How does a binder grip a shallow, greasy patch ringed with charges? That is the problem posed by this site on the UPF0102 protein SAMN04487969_101395 from Paenibacillus, where alanines and larger hydrophobic residues lie among acidic and basic side chains.

Target sequence: MTNRKQDQPDLPSSKRADKRKWTGKLGEAAAEAYLLDAGYSIVERNWRCRSGELDLIVCGEDKLVFVEVRTRRSGGRFGTAAESVDWRKQKQVAETAQVYLKLTRQLERSIRFDVIAITLEHDDAIRELKHIIAAF

Starting design, an 80-residue minibinder: MSEEERRRRVIVRFPGGEVAAPLRGPTQEDLSEVLRQLREMARRRKGASPGFVFRMLQRFFRELRRALEREERERRRRRR

This is the structural model for those sequences.
């Protein structure tokens, strides 16, 4: 296999890191498409501050909804699915949302925290999308 | 990678338009543009069913993956 190492010295055109970034990007695009079709308006994408990042902020029925998007591929371990958003992540998202609300002067706004869990097939088809309303 | 390879695109045809992305593996900006184009198509369609953008995105992902796999197979043949 020495010629494959030389022919393929960690060939970057299909780097594993690029594939993981792509999986996340596909999941966020799918979540946004789902939310738009469900009647939400997109307010922010990938909003960041020192406290963390908010994947999607959407508006529906006068609520501001902070959506955490989790994406995996079929055949992976399922123990980290939608139901595995741990307490530390929940706290980080909630803290980051408070910073957003303060900066945008919306502290009295009705809010909600949702999770969208997406499973992709090997060919990038969406096998499953779960929208968990008021997930935390 | 040659300039021609960088210019290669996957084109997915829908009723009402086409959506394209680079075969080099789309960036986040590329996917945002795809989603923008799909939303535009949905806005123009009279009577678009619920889930139109979502379904078209699913088809786009599938076709993009198939095109990327074809490109990978072509690279392997050129090495033999």
């Amino acid at each position: 296999m020495t010629n494959r190492k030389q022919d393929q010295p960690d060939l970057p055109s299909s780097k594993r890191a690029d594939k993981r970034k792509w999986t996340g990007k596909l999941g966020e695009a799918a979540a946004e498409a789902y939310l738009l079709d469900a009647g939400y308006s997109i307010v922010e994408r990938n909003w960041r501050c020192r406290s963390g990042e908010l994947d999607l902020i959407v508006c529906g029925e006068d609520k501001l909804v902070f959506v955490e998007v989790r994406t995996r591929r079929s055949g992976g371990r399922f123990g980290t699915a939608a139901e595995s958003v741990d307490w530390r992540k929940q706290k980080q998202v909630a803290e980051t949302a408070q910073v957003y609300l303060k900066l945008t002067r919306q502290l009295e706004r009705s809010i909600r925290f949702d999770v969208i869990a997406i499973t992709l097939e090997h060919d990038d088809a969406i096998r499953e999308l779960k929208h968990i309303i008021a997930a935390f | 990678m040659s300039e021609e390879e960088r210019r290669r695109r996957v084109i997915v045809r829908f009723p009402g338009g086409e959506v394209a992305a680079p075969l080099r593996g789309p960036t986040q900006e590329d996917l945002s543009e795809v989603l923008r184009q799909l939303r535009e198509m949905a806005r123009r369609r009279k009577g678009a069913s619920p889930g139109f953008v979502f379904r078209m995105l699913q088809r786009f992902f599938r076709e993009l993956r198939r095109a990327l796999e074809r490109e990978e197979r072509e690279r392997r043949r050129r090495r033999r």

All structures and outcomes here are computed, and none has been checked by experiment. Each candidate makes substitutions in the parent, the best binder so far, and they carry forward only if they improve on it.

L35, in the binder's second helix, rests against target E32 and A33. Suppose L35R were present. Would this make a poorer binder?

Prediction: Yes, a poorer one is expected. The candidate cannot be placed reliably on the target, perhaps because a long, charged side chain fits badly against an alanine surface.

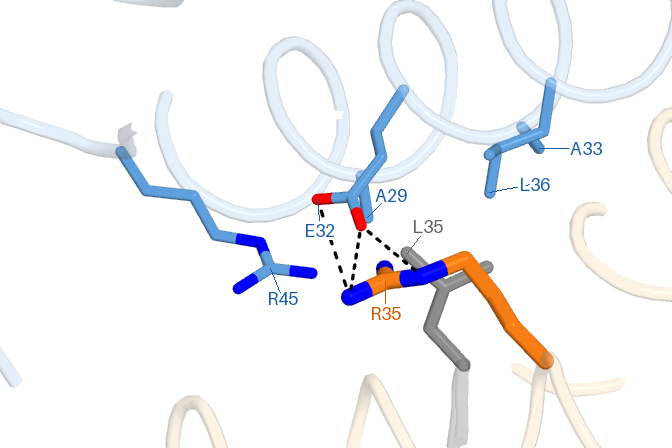
L35R near target A29, E32, A33, L36 and R45, with the old side chain gray, the new one orange and target residues blue. These views use one predicted model apiece and draw its polar contacts as dashes; the discussion ignores those that don't recur across predictions.

Binder L31, one turn earlier, lies against target K25. Does L31F weaken the interaction?

Prediction: Yes, the modelled interaction weakens. No dependable binding arrangement emerges, and the rigid ring may be too bulky for the space that leucine fills.

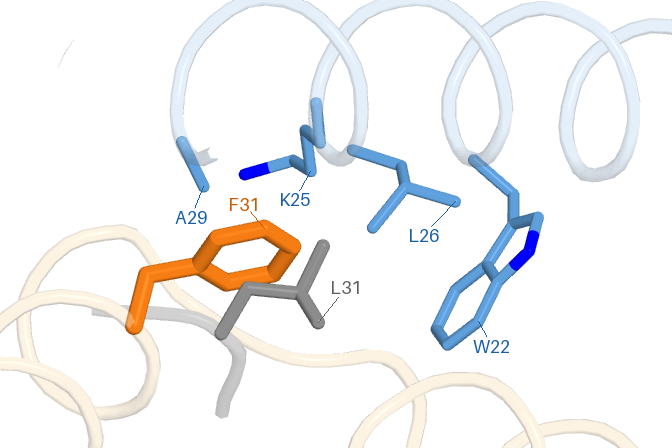
L31F beside target W22, K25, L26 and A29.

Binder L31 touches target K25, while L68 in the binder's third helix has no lasting target contact. What's the likely effect of L31H with L68A?

Prediction: Likely a loss in binding, with the binder's position uncertain. A polar ring replacing the interface leucine is a plausible cause, but the two substitutions cannot be separated.

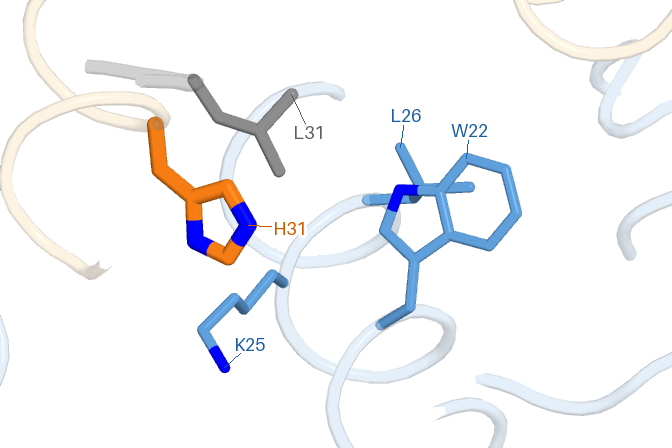
L31H overlaid on the parent's pose, with target W22, K25 and L26.

Binder G51, in a loop, grazes target D37, and Q58 in the third helix leans on target I126 and hydrogen-bonds to its backbone. What is the expected outcome of G51S with Q58L?

Prediction: Probably diminished binding, and no well-defined complex. Leucine cannot make glutamine's side-chain hydrogen bond, and serine may restrict the loop, so either could be responsible.

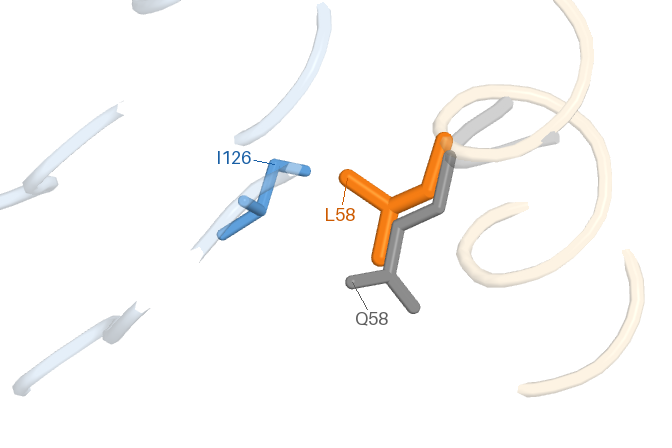
Q58L overlaid on the parent's pose, with target I126.

L31D puts an acid where the binder's leucine meets target K25. Does this candidate retain, exceed or fall short of the parent's binding?

Prediction: It is computed to fall short, with no trustworthy placement. Although aspartate could pair with lysine, the position seems to need a nonpolar partner for the lysine's hydrocarbon stem.

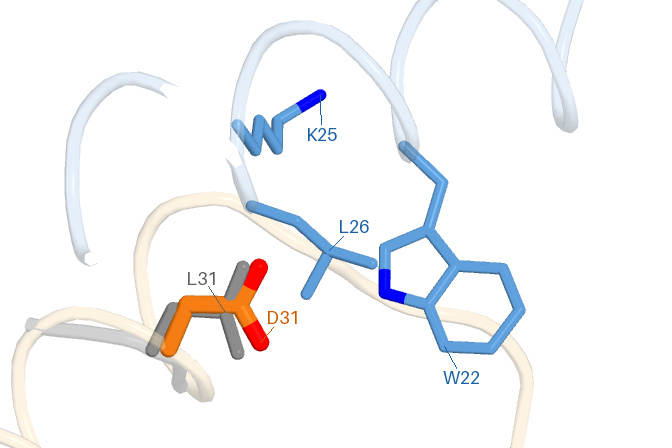
L31D overlaid on the parent's pose, with target W22, K25 and L26.

F61, in the binder's third helix, presses on target L26. Does the F61L candidate hold onto the target as well as before?

Prediction: Yes, about as well in the model, so the parent stays. Leucine still reaches target L26, while binder L31 gains target A29, and binder F54 and L57 gain target A33. These gains may be offset as binder Q58 loses its hydrogen bond and binder L64 leaves target W22.

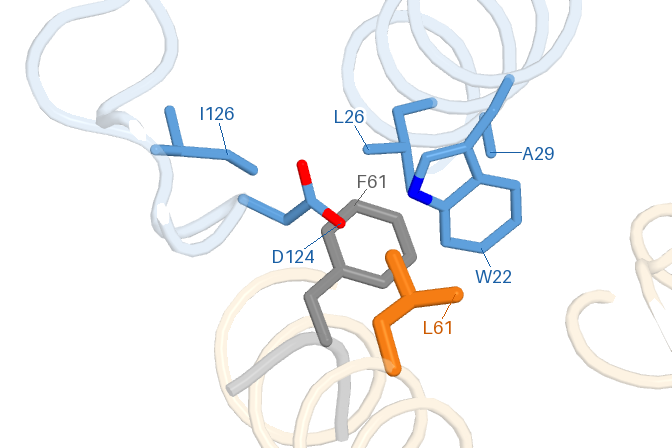
F61L among target W22, L26, A29, D124 and I126.

Binder L35 sits on target E32 and A33, and binder F61 on target L26. Suppose L35F and F61L were both present. Would the binder be poorer?

Prediction: Yes, it is predicted to be poorer, and its docking is uncertain. Since F61L alone changes little, the likely cause is crowding by the ring at position 35.

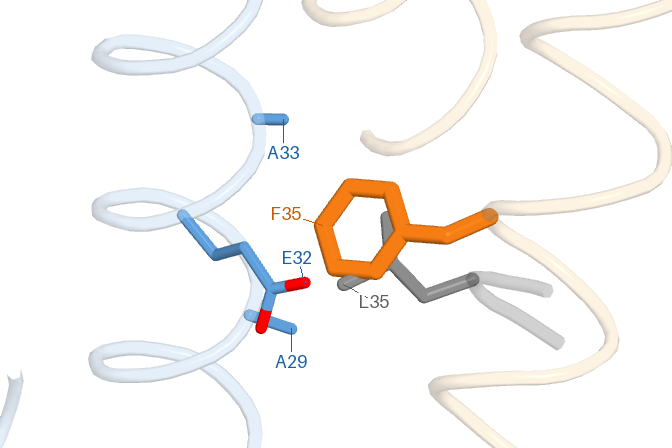
L35F facing target A29, E32 and A33.

R39, in the binder's second helix, forms a salt bridge with target E32, touches target L36 and lies near the positive target R45. Does R39H weaken the interaction?

Prediction: No, the computed interaction tightens greatly, and R39H joins the parent. Histidine keeps the L36 contact without the salt bridge. Binder F54 and L57 gain target A33, while binder R65 loses a hydrogen bond to the backbone of target H122. Relief from charge repulsion may help, together with the particular fit of the compact ring.

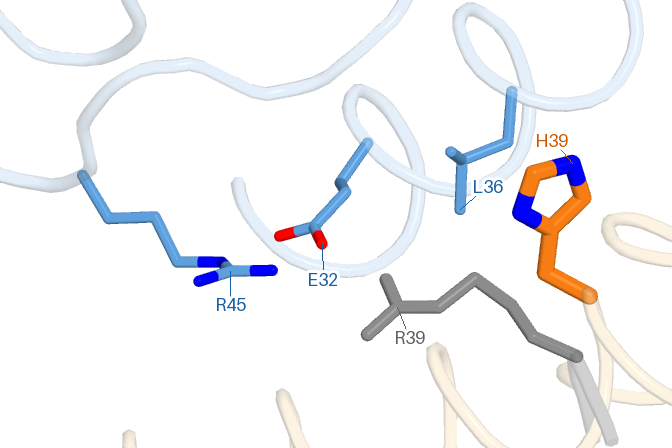
R39H with target E32, L36 and R45.

F52, at the start of the binder's third helix, hydrogen-bonds through its backbone to target D37. What's the likely effect of F52A?

Prediction: Likely a gain in binding, and F52A is kept. The backbone bond survives, though binder R65 loses a salt bridge to target D124. The ring appears dispensable, but the contacts do not explain the improvement.

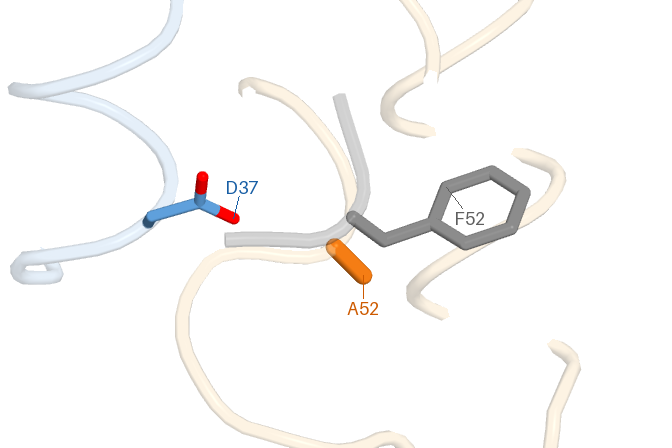
F52A next to target D37.

Binder H39 now rests on target L36. What is the expected outcome of H39M?

Prediction: Probably greatly diminished binding. Methionine also touches L36, so the contacts leave the loss unexplained. It suggests that histidine offers more than the removal of arginine's charge, perhaps its shape or polarity.

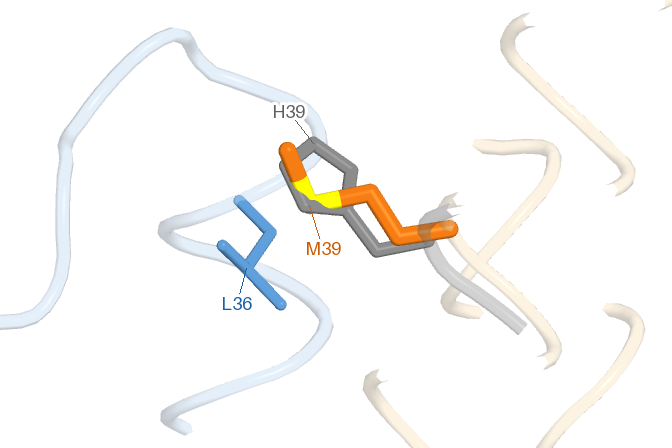
H39M next to target L36.

In this parent, L35 covers target A29, E32 and A33, and R65 in the third helix touches target D123. Does L35V with R65H retain, exceed or fall short of the parent's binding?

Prediction: It is expected to exceed it, and both substitutions carry forward. Each new residue keeps the old partners. Binder S32 gains a hydrogen bond to target E32, binder L57 reaches target A30, and binder F61 reaches target I126. The smaller valine may let the helices settle closer, though this candidate alone cannot assign the credit.

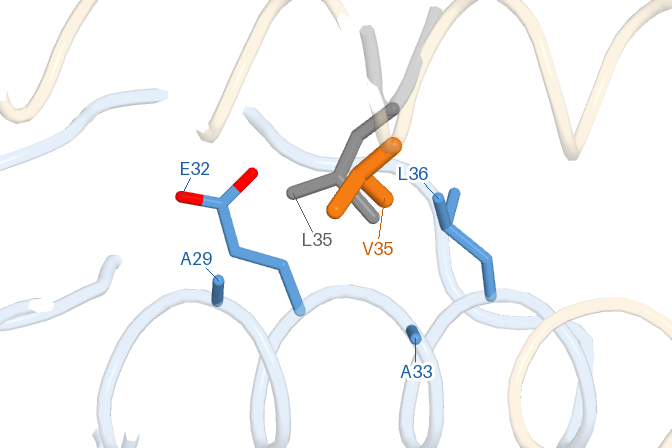
L35V facing target A29, E32, A33 and L36.

Binder V53 contacts target A33 and D37, with a backbone hydrogen bond to the latter, while binder F61 spans target L26 and I126. With V53N and F61L, does the binder hold on as well as before?

Prediction: No, it is modelled to hold on less well. N53 keeps A33 and the backbone bond but no longer nestles against D37, and L61 keeps only L26. Binder A52 loses its bond to target D37, although binder L31 gains target A29. Thinner packing at either substituted position could account for the loss.

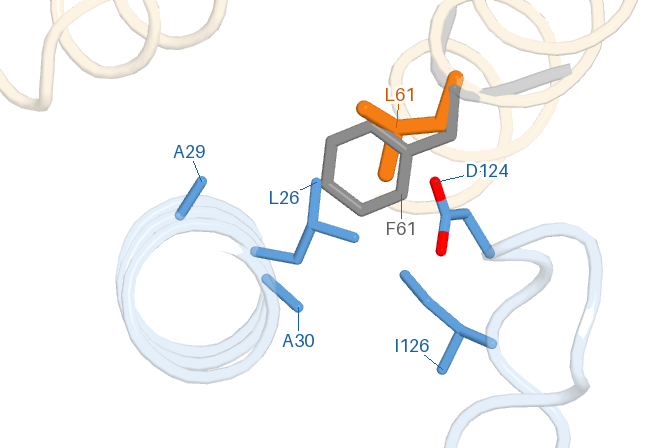
F61L among target L26, A29, A30, D124 and I126.

Binder L31 lies against target W22 and K25, and the backbone of binder A52 bonds to target D37. Suppose L31V and A52V were present. Would the binder be poorer?

Prediction: Yes, a far poorer one is expected. V52 keeps the backbone bond, but V31 only brushes target W22, K25 and A29, and binder S32 loses its bond to target E32. Valine is probably too short at position 31, though its branching at position 52 may also cost something.

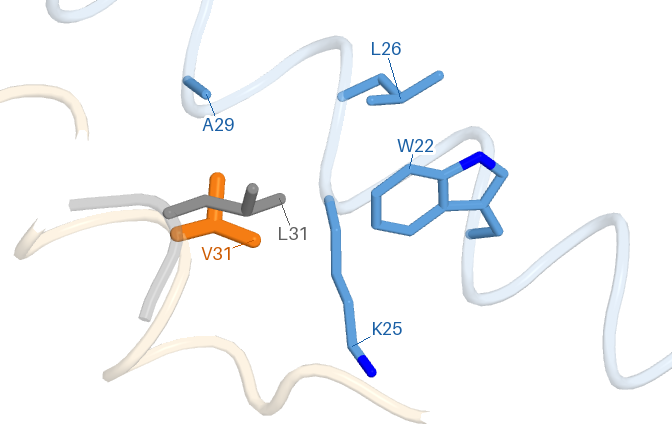
L31V beside target W22, K25, L26 and A29.

R75, far along the binder's third helix, has no persistent target contact. Does R75E weaken the interaction?

Prediction: No, the modelled interaction is essentially unaffected, and the parent stands. Glutamate finds no regular partner either, which probably explains why reversing the charge matters so little.

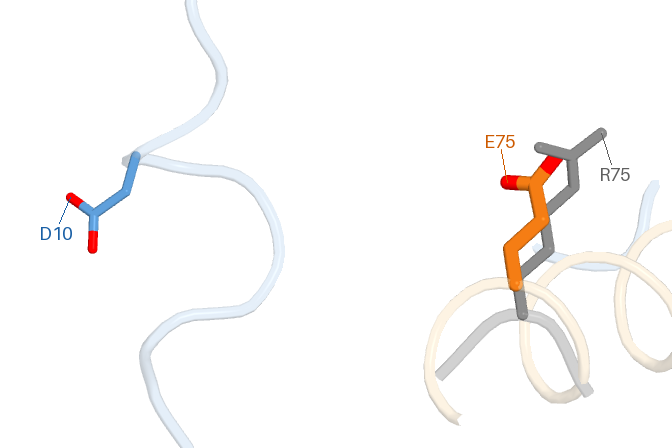
R75E with target D10.

R79, near the binder's C terminus, makes no stable contact with the target. What's the likely effect of R79V?

Prediction: Likely no real change, so it is not adopted. Valine also stays unengaged, consistent with a position outside the interface.

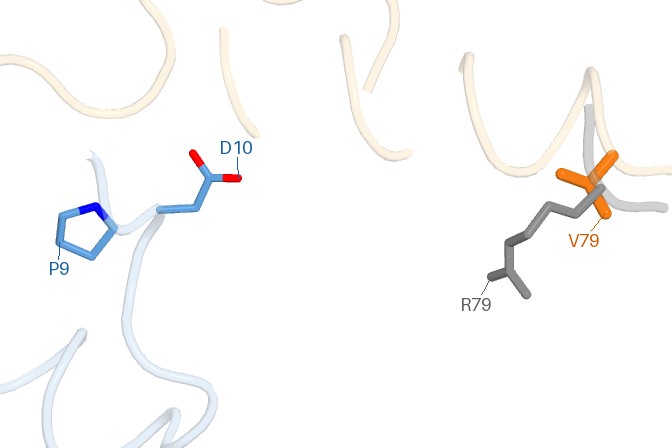
R79V with target P9 and D10.

Binder H65 touches target D123. What is the expected outcome of the reversion H65R?

Prediction: Probably unchanged binding, and histidine stays. Arginine keeps that contact and adds a hydrogen bond to the backbone of target H122 and a salt bridge to target D124, perhaps too exposed to water to count for much. This points to L35V as the source of the gain it shared with R65H.

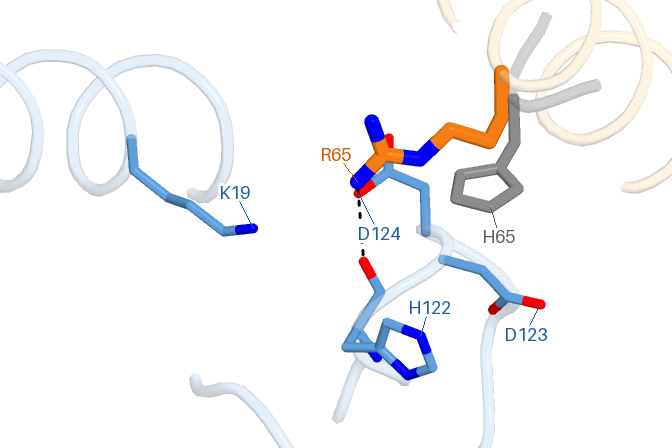
H65R near target K19, H122, D123 and D124.

E72, in the binder's third helix, has no consistent partner on the target. Does E72D retain, exceed or fall short of the parent's binding?

Prediction: It is computed to retain it, leaving the parent unchanged. The shorter acid likewise makes no lasting contact, so there is probably little to disturb.

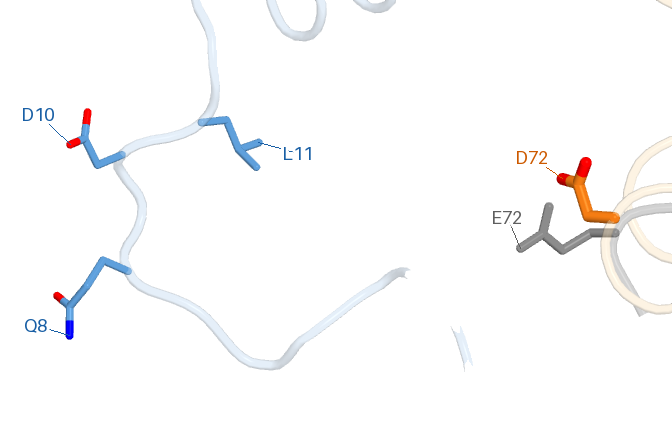
E72D with target Q8, D10 and L11.

L57, in the binder's third helix, covers target A29, A30 and A33. Does the L57F candidate hold on as well as before?

Prediction: No, it is expected to hold on less well. Phenylalanine meets the same alanines, but binder F61 trades target I126 for W22, and binder L31 gains target A29. The larger ring may push its neighbours into a less favorable fit.

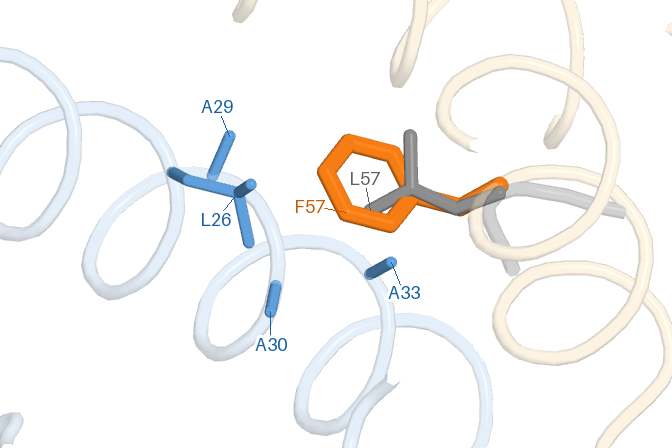
L57F over target L26, A29, A30 and A33.

The best design overall carries L35V, R39H, F52A and R65H. It is predicted to bind far better than the starting design, with a confidently modelled interface.

Final sequence: MSEEERRRRVIVRFPGGEVAAPLRGPTQEDLSEVVRQLHEMARRRKGASPGAVFRMLQRFFRELHRALEREERERRRRRR

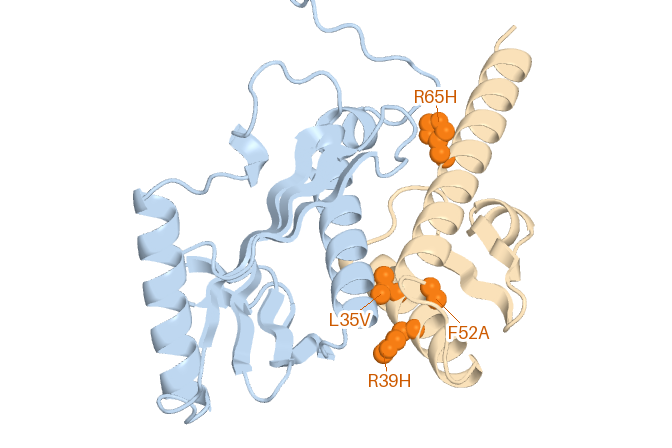
The whole final complex, with the target pale blue, the binder pale orange and side chains that differ from the start as orange spheres.

What does this target want from a binder? The predictions favor closely sized aliphatic side chains along the target helix: leucine at binder position 31 against target W22 and K25, valine at 35 over target A29, E32 and A33, and leucine at 57 over the alanines. At binder position 39, beside target L36, they strongly prefer histidine to arginine or methionine.

In the modelled complex, binder V53, F54, F61 and L64 extend the hydrophobic face, with F54 meeting target A30, Y34, I126 and L129. Binder S32 hydrogen-bonds to target E32 and R45, and the backbone of binder residues 52 to 54 engages target D37, with alanine favored at 52.

The predictions argue against phenylalanine at binder positions 31, 35 and 57, against aspartate at 31 or arginine at 35, and probably against shortening L31. Extra polar bonds from position 65 and the changes tried at 72, 75 and 79 bring no expected benefit.